Researcher: The target is a bacterial tRNA (guanosine(18)-2'-O)-methyltransferase, possibly one domain of it: MDNKFIIDNLSPMVSENRLETFINVLNNRTYYITVVLEDLFQSHNASAVLRSCDCFGIQNVHVIENTYQFKENPDVSLGSSQWLTKFKYNSSENNSIKAIENLRKQGYRIVATTPHTNDVNLNDLDLEKGKIALFFGAELPGLSQTVLEQADEFVKIPMYGFTESFNISVSAAICLYDIVNRLKNSNIKWQLSELEKEELLAKWLKVSVRESEKILKLLKVRNS

The starting nanobody is: DVQLQESGGGLVQAGGSLRLSCAASGSISRFFEMGWWRQAPGKEREFVARIFSASETRLADSVKGRFTISIDSAENTLALQMNRLKPEDTAVYYCFARGFRKYWGQGTQVTVSS

Predicted structure:
């Protein structure tokens, strides 16, 4: 079904405020940064990261399930994940390799978050080099050896205390805040194209309008 | 970028009619919504009428039954037919269009004398 047809026929079925909110959020969404979660164990961390992605305008989230199944906690995400596009990798021997291959085909650099001394500081990560797939690992073991061997760059959040790492959901929020803020203050074309906006708006309208698939089928028959 | 230009305003006596037109510099099919807003002297700009794609329309209560909004796809224009005009309809009328951005025209004066 054509995205313009969906938008034209469903837009009148939401309130003015709802439509304005969709458009404002859509204009702040990006595919320039995507977040990749490898084997997150705890649902509250997973949900907190999804909530941060929504808040900072990161549309696509990639979820790798090698050891642990990704589970959301609705009390933490508070409905934020329904607006995100999630990709799951759980059917291969090495799901991390499949995710990396897919992301490279889409033109993403593989950027691993690690606390290692020789990593680039977060605020020094060069955003001009191209699209970023930012990888966050499991709570205790961190990123797998597969990701560490395949990564194009390594980034750290500088820390000056006795503690050598943050909780993963805190790390994600810090990274996204810094990167998205710098991106919006740059000349990089981070915004969605008009076609990408149409596709996403159509999806959000279908989620928001009750019985949308039935309505669209009836209208399609009437116009054919 | 898209430019909107209103026409058809003027002076009319109470009970009369006017037809406003709004021309767009690009195809109007790119918009989800088009409409008319008005601003009387010393007042805030207020909603008058809007139209979505396939003829879904909404009008302010103060103009229902008197005003009609329409799109002429062949002429690439939005129209507002205003009948049984009242002095309180006196205002600058602005064409409005919304896609992923909002666009406003420069406005056209409508004056209704008693």
């Amino acid at each position: 079904m054509d995205n313009k047809f969906i938008i034209d026929n469903l837009s009148p079925m939401v309130s003015e405020n709802r439509l304005e909110t969709f458009i404002n959020v859509l204009n702040n969404r990006t595919y320039y940064i995507t977040v990749v979660l490898e084997d997150l164990f705890q649902s509250h961390n997973a949900s907190a990261v999804l909530r941060s992605c929504d808040c900072f305008g990161i549309q696509n989230v990639h979820v790798i399930e090698n050891t642990y199944q990704f589970k959301e906690n609705p009390d933490v995400s508070l409905g934020s994940s329904q607006w995100l596009t999630k990709f799951k990798y759980n059917s291969s021997e090495n799901n991390s390799i499949k995710a990396i291959e897919n992301l490279r085909k889409q033109g993403y650099r593989i950027v691993a978050t690690t606390p290692h001394t020789n990593d680039v500081n977060l605020n020094d990560l060069d955003l001009e080099k191209g699209k970023i797939a930012l990888f966050f690992g499991a709570e205790l073991p961190g990123l797998s050896q597969t990701v560490l061997e395949q990564a194009d760059e390594f980034v750290k959040i500088p820390m000056y205390g006795f503690t050598e790492s943050f909780n993963i959901s805190v790390s994600a929020a810090i990274c996204l805040y810094d990167i998205v803020n710098r991106l919006k203050n740059s000349n990089i074309k981070w915004q969605l194209s008009e076609l990408e906006k149409e596709e996403l708006l159509a999806k959000w309208l279908k989620v928001s309008v009750r019985e949308s698939e039935k309505i669209l089928k009836l209208l399609k028959v009437r116009n054919s | 970028d898209v430019q909107l230009q209103e026409s058809g305003g003027g002076l009319v006596q109470a009970g009369g009619s006017l037809r406003l037109s709004c021309a767009a510099s690009g195809s109007i099919s790119r918009f989800f919504e088009m409409g008319w807003w008005r601003q009387a002297p010393g007042k805030e700009r207020e909603f008058v009428a809007r139209i979505f794609s396939a003829s879904e329309t909404r009008l302010a209560d103060s103009v229902k039954g008197r005003f009609t909004i329409s799109i002429d796809s062949a002429e690439n224009t939005l129209a507002l037919q205003m009948n049984r005009l009242k002095p309180e309809d006196t205002a600058v009328y602005y064409c409005f269009a919304r896609g992923f951005r909002k666009y406003w025209g420069q406005g056209t004066q409508v004056t209704v004398s008693s």

Modeller: Every verdict on binding here comes from a prediction, and the structures too are computed rather than measured.

Researcher: The first mutant combines F52E in CDR2 with F100V in CDR3. What happens?

Modeller: Phe52 rests on the target's Pro12, while Phe100 lies against its Leu26, Lys197 and Glu198 and makes a backbone hydrogen bond to Asn27. Predicted binding is much weaker. No reliable pose emerges, so lost aromatic packing is only a likely cause, and neither mutation can be singled out.

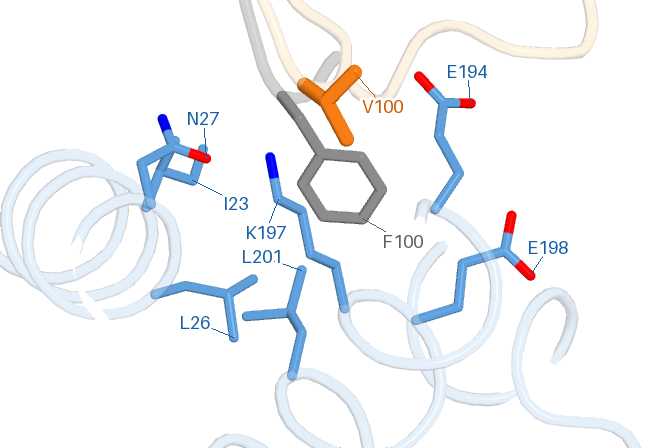
F100V overlaid on the template's pose, with the old side chain gray, the new one orange and target residues, including Leu26, Lys197 and Glu198, blue. The close-ups each come from a single predicted structure, whose polar contacts are dashed; only those that persist from model to model count as bonds in the text.

Researcher: What about E33I in CDR1 with F100H?

Modeller: Glu33 sits near the like-charged target Glu16, and Phe100 packs as before. The pair is predicted to be highly damaging. The model cannot place the binder with confidence; any relief of repulsion may be outweighed by the smaller, more polar ring at 100.

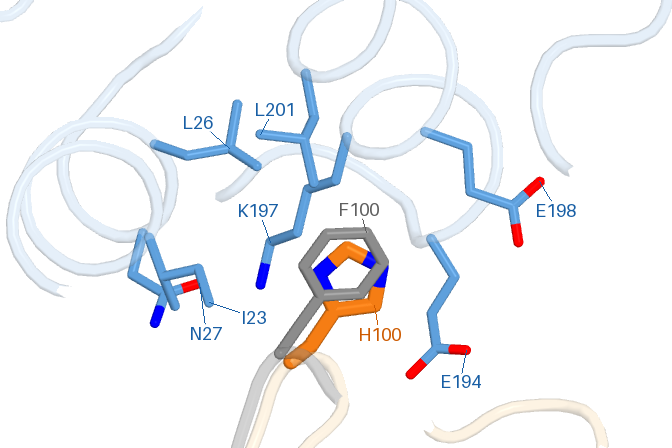
F100H overlaid on the template's pose, near target Leu26, Lys197 and Glu198.

Researcher: And A54N with E56T, both in CDR2?

Modeller: Ala54 has no consistent contact, and Glu56 leans on target Pro12. Predicted binding is stronger, so this mutant becomes the template. Asn54 reaches target Asp8, Thr56 stays on Pro12, and the binder's Ser53 switches from packing against Asp8 to hydrogen bonding with it. The added contact or the removal of negative charge near Asp8 may help, but their shares cannot be separated.

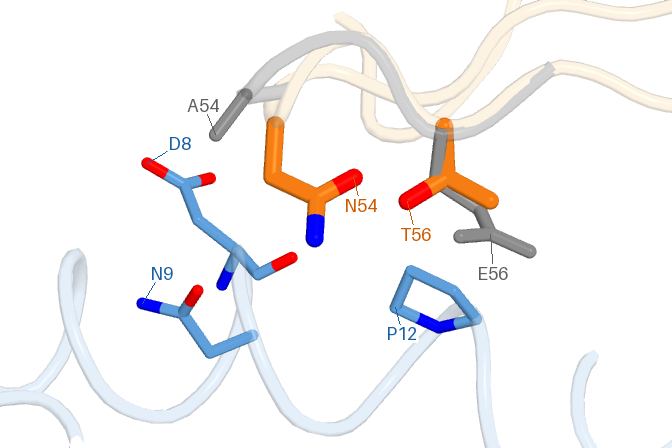
A54N and E56T with target Asp8, Asn9 and Pro12.

Researcher: Staying in CDR2, how does T56Y with R58E fare?

Modeller: Thr56 sits against target Pro12, which Arg58 only grazes in this template. By the model, the mutant is far less likely to bind. Tyr56 hardly reaches Pro12 and Glu58 has no lasting contact, although the binder's Lys102 gains packing against target Glu20. Tyrosine may be too bulky here, or glutamate may suit this acidic surface poorly.

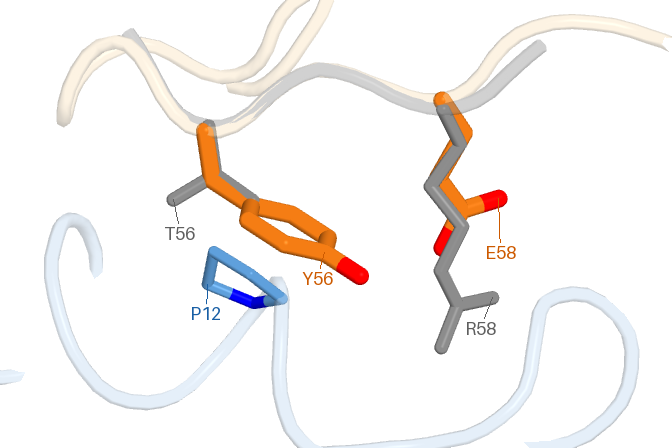
T56Y and R58E with target Pro12.

Researcher: What does R98I do in CDR3?

Modeller: Arg98 lies along target Glu20 and Ile23. Replacing it is predicted to be strongly deleterious, and no dependable pose remains. Arginine probably offers both a long stem for Ile23 and a positive charge beside acidic residues, a combination isoleucine lacks.

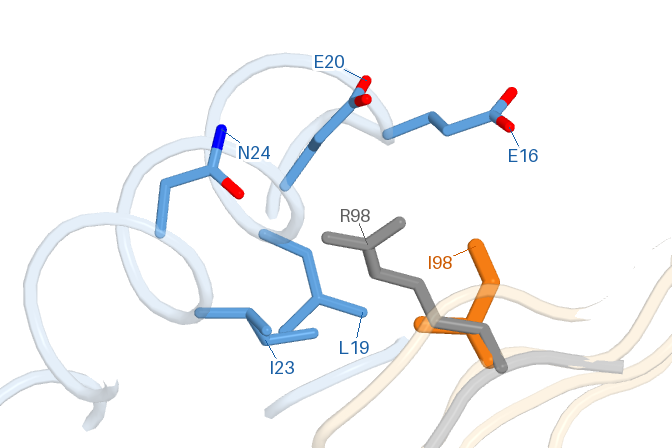
R98I with target residues including Glu16, Glu20 and Ile23.

Researcher: How about S53M in CDR2?

Modeller: Ser53 hydrogen bonds to target Asp8. With methionine, predicted binding is much stronger, and the mutation joins the template. Met53 packs against Asp8, the binder's Phe31 gains a backbone hydrogen bond to target Lys4, and Asn54 now meets target Asn9. The longer side chain and these neighbouring gains seem to outweigh the lost hydrogen bond.

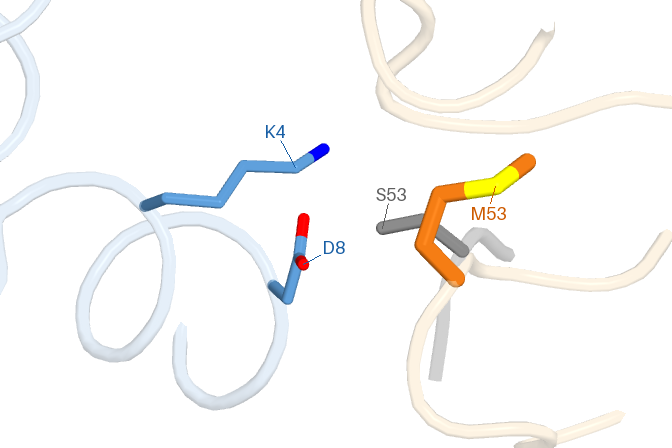
S53M with target Lys4 and Asp8.

Researcher: And F52Y next door?

Modeller: Phe52 covers target Ser11 and Pro12. The mutation is predicted to be neutral, so the template keeps phenylalanine. Tyr52 preserves that packing and hydrogen bonds to target Glu16, against which the binder's Arg50 now packs too. The ring is probably what matters, with the new bond perhaps only repaying the cost of taking polar groups out of water.

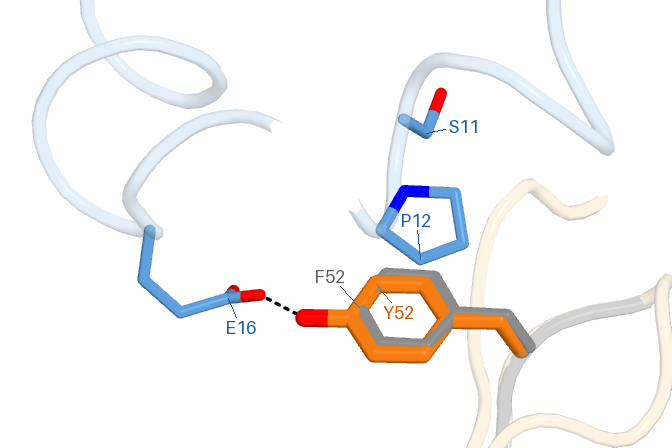
F52Y with target Ser11, Pro12 and Glu16.

Researcher: What comes of reversing a CDR1 charge with E33R?

Modeller: Glu33 is still close to the negative target Glu16. Predicted binding is about the same, and the mutation is not kept. Arg33 forms a salt bridge with Glu16 and touches target Leu19, and the binder's Arg50 gains packing on Glu16. However, Phe52 loses target Ser11, Thr56 loses Pro12, and Arg58 loses a hydrogen bond to the Pro12 backbone. The gains and losses plausibly cancel.

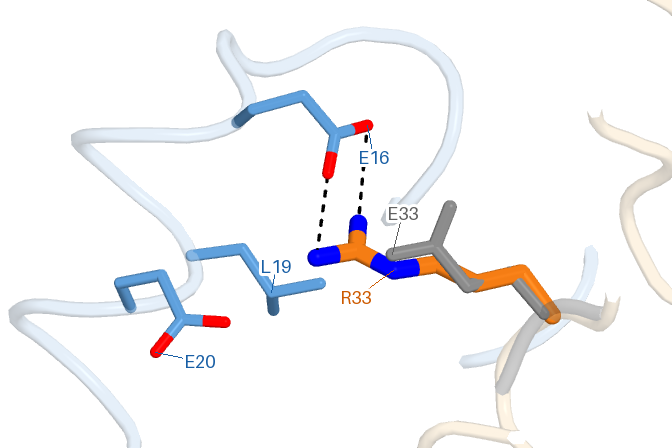
E33R with target Glu16, Leu19 and Glu20.

Researcher: What about G99R in CDR3?

Modeller: Gly99 just brushes target Ile23. Arginine is predicted to be beneficial and is carried into the template. It forms salt bridges with target Glu194 and Glu198, while the binder's Arg30 gives up its own bridge to Glu194 and Arg50 gains packing on target Glu16. Pairing one long, positive side chain with both glutamates likely explains the gain.

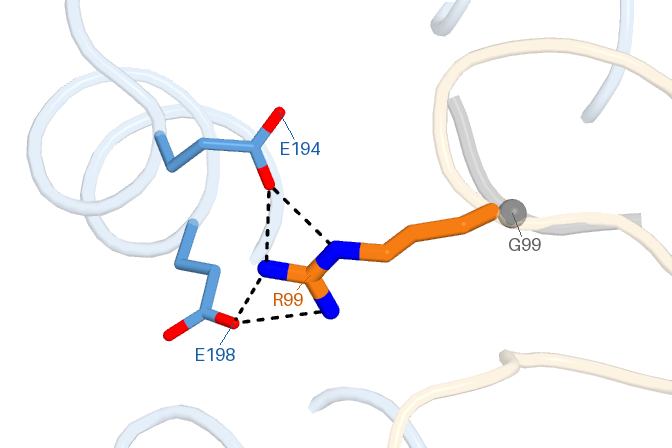
G99R with target Glu194 and Glu198.

Researcher: How does T56S in CDR2 compare?

Modeller: Thr56 contacts target Pro12. Serine is predicted to be tolerated, with no real change, so threonine stays. Ser56 makes the same contact, suggesting that the threonine methyl group adds little.

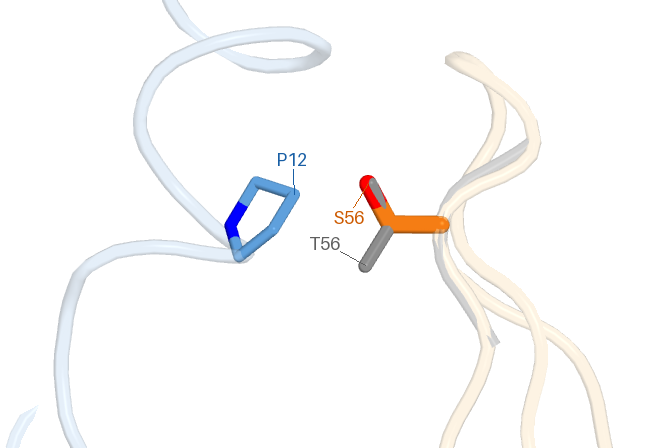
T56S with target Pro12.

Researcher: And F100N on its own?

Modeller: Phe100 in CDR3 nestles among target Leu26, Glu194, Lys197 and Glu198, its backbone bonded to Asn27. Predicted binding is far weaker, and the model finds no convincing pose. Here the loss belongs to position 100 alone. A small amide probably cannot replace a ring lying against leucine and the hydrocarbon stems of charged residues.

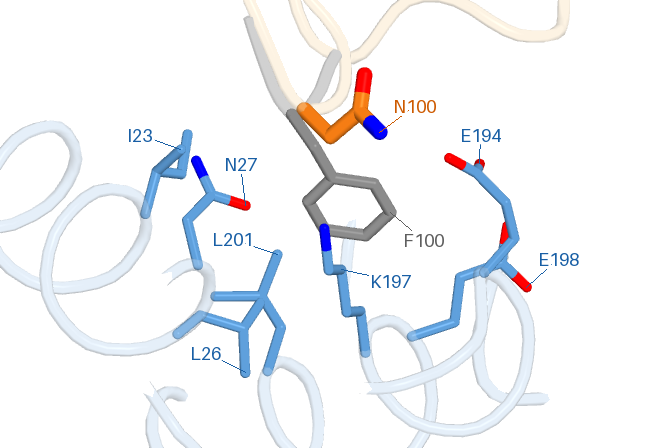
F100N overlaid on the template's pose, near target Leu26, Glu194, Lys197 and Glu198.

Researcher: What if R50Y in CDR2 accompanies F100T?

Modeller: Arg50 packs against target Glu16 and forms a salt bridge with it, while Phe100 occupies its site by target Leu26. This mutant is much less likely to bind, by the model. There is no trustworthy pose to read. Tyrosine removes a charge and threonine a ring, but since losing Phe100 could suffice, the cost of R50Y is unknown.

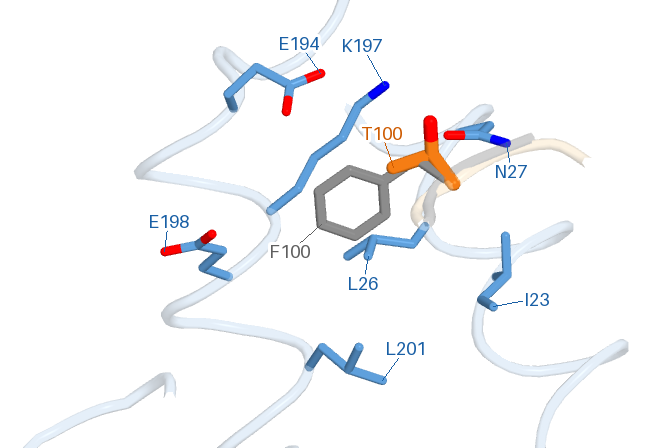
F100T overlaid on the template's pose, near target Leu26, Asn27 and Lys197.

Researcher: How about R30H in CDR1 with F52Q in CDR2?

Modeller: Arg30 makes only glancing contact with target Lys4, and Phe52 lies over Ser11 and Pro12. Together the mutations are predicted to be severely damaging. His30 has no stable contact, and Gln52 keeps only Pro12. The binder's Asn54 shifts from target Asp8 to Pro12, and Arg58 trades its bond to the Pro12 backbone for a salt bridge with Glu16. Losing the ring may unsettle CDR2, though losing Arg30's charge could also contribute.

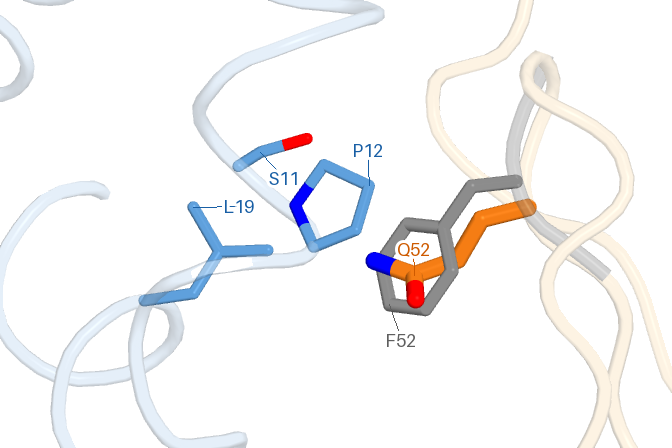
F52Q with target Ser11, Pro12 and Leu19.

Researcher: What does F52Y do now that the template has Arg99?

Modeller: Phe52 still rests on target Ser11 and Pro12. Again predicted binding is essentially unchanged, and phenylalanine stays. Tyr52 keeps both contacts, this time without the bond to target Glu16, which supports the idea that the ring does the work.

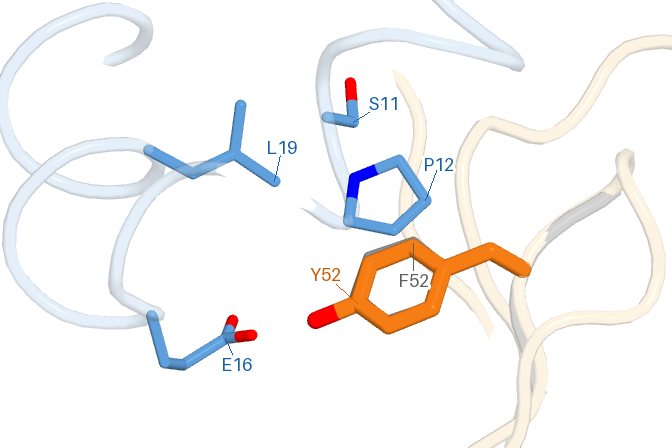
F52Y with target Ser11, Pro12, Glu16 and Leu19.

Researcher: And F32D in CDR1 with F100W?

Modeller: Phe32 packs against target Ile7 and Leu201, and Phe100 against Leu26, Glu194, Lys197 and Glu198. Predicted binding is much weaker. Asp32 loses the hydrophobic contacts and sits near the like-charged target Asp8. Trp100 stays in its site, adding packing on target Ile23 and Leu201 and a hydrogen bond to Glu194, while the binder's Arg98 loses Ile23. Aspartate looks the likelier cause, but tryptophan is untested alone and may crowd Arg98.

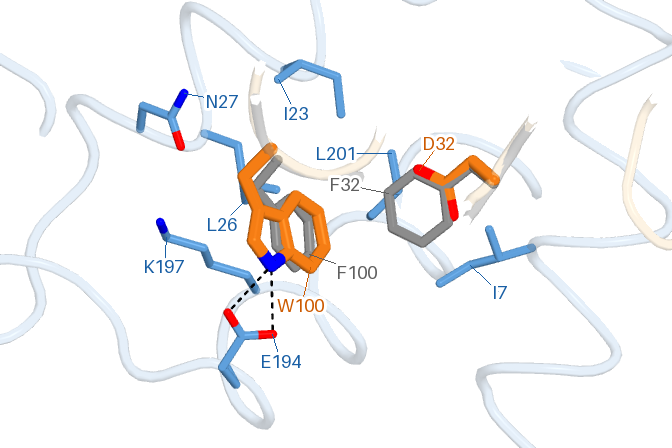
F100W and F32D with target residues including Ile7, Ile23, Leu26 and Leu201.

Researcher: Which design comes out best overall?

Modeller: The template carrying S53M, A54N, E56T and G99R. Its predicted binding is much stronger than the starting nanobody's, and its interface is modelled with confidence. Its sequence is: DVQLQESGGGLVQAGGSLRLSCAASGSISRFFEMGWWRQAPGKEREFVARIFMNSTTRLADSVKGRFTISIDSAENTLALQMNRLKPEDTAVYYCFARRFRKYWGQGTQVTVSS

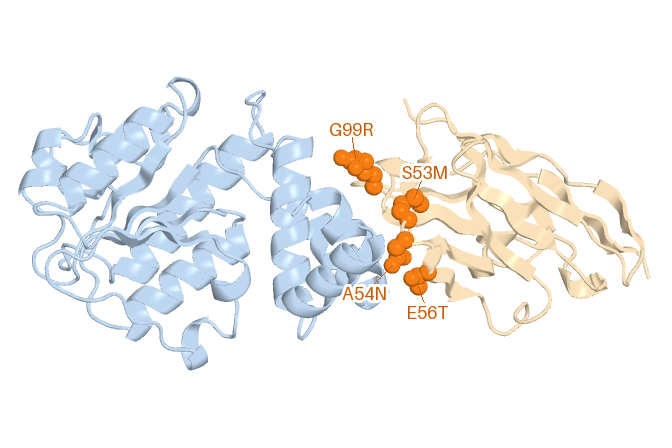
The whole final complex, with the target pale blue, the binder pale orange and side chains that differ from the start as orange spheres.

Researcher: So what does this target want from a binder?

Modeller: The predictions favor aromatic packing flanked by positive charge on this helical, largely acidic surface. In CDR3, single mutations support Phe100 against target Leu26 and its neighbours, Arg98 along Ile23, and Arg99 pairing with Glu194 and Glu198. In CDR2, they favor phenylalanine or tyrosine at 52 over target Ser11 and Pro12, methionine at 53 against Asp8, and a small threonine or serine at 56. Asn54 has support only together with Thr56.

Other modelled contacts are not tested in isolation: the binder's Phe32 with target Ile7 and Leu201, Arg50 with Glu16, Arg58 with the Pro12 backbone, Lys102 with Glu20, and the Ser29 backbone with Lys4.

The predictions argue against small or polar residues at 100 and isoleucine at 98 and, less certainly because the mutations come in pairs, against acidic residues at 32, 52 or 58. They also suggest that a new salt bridge or hydrogen bond is no sure gain, especially when existing contacts are lost in exchange.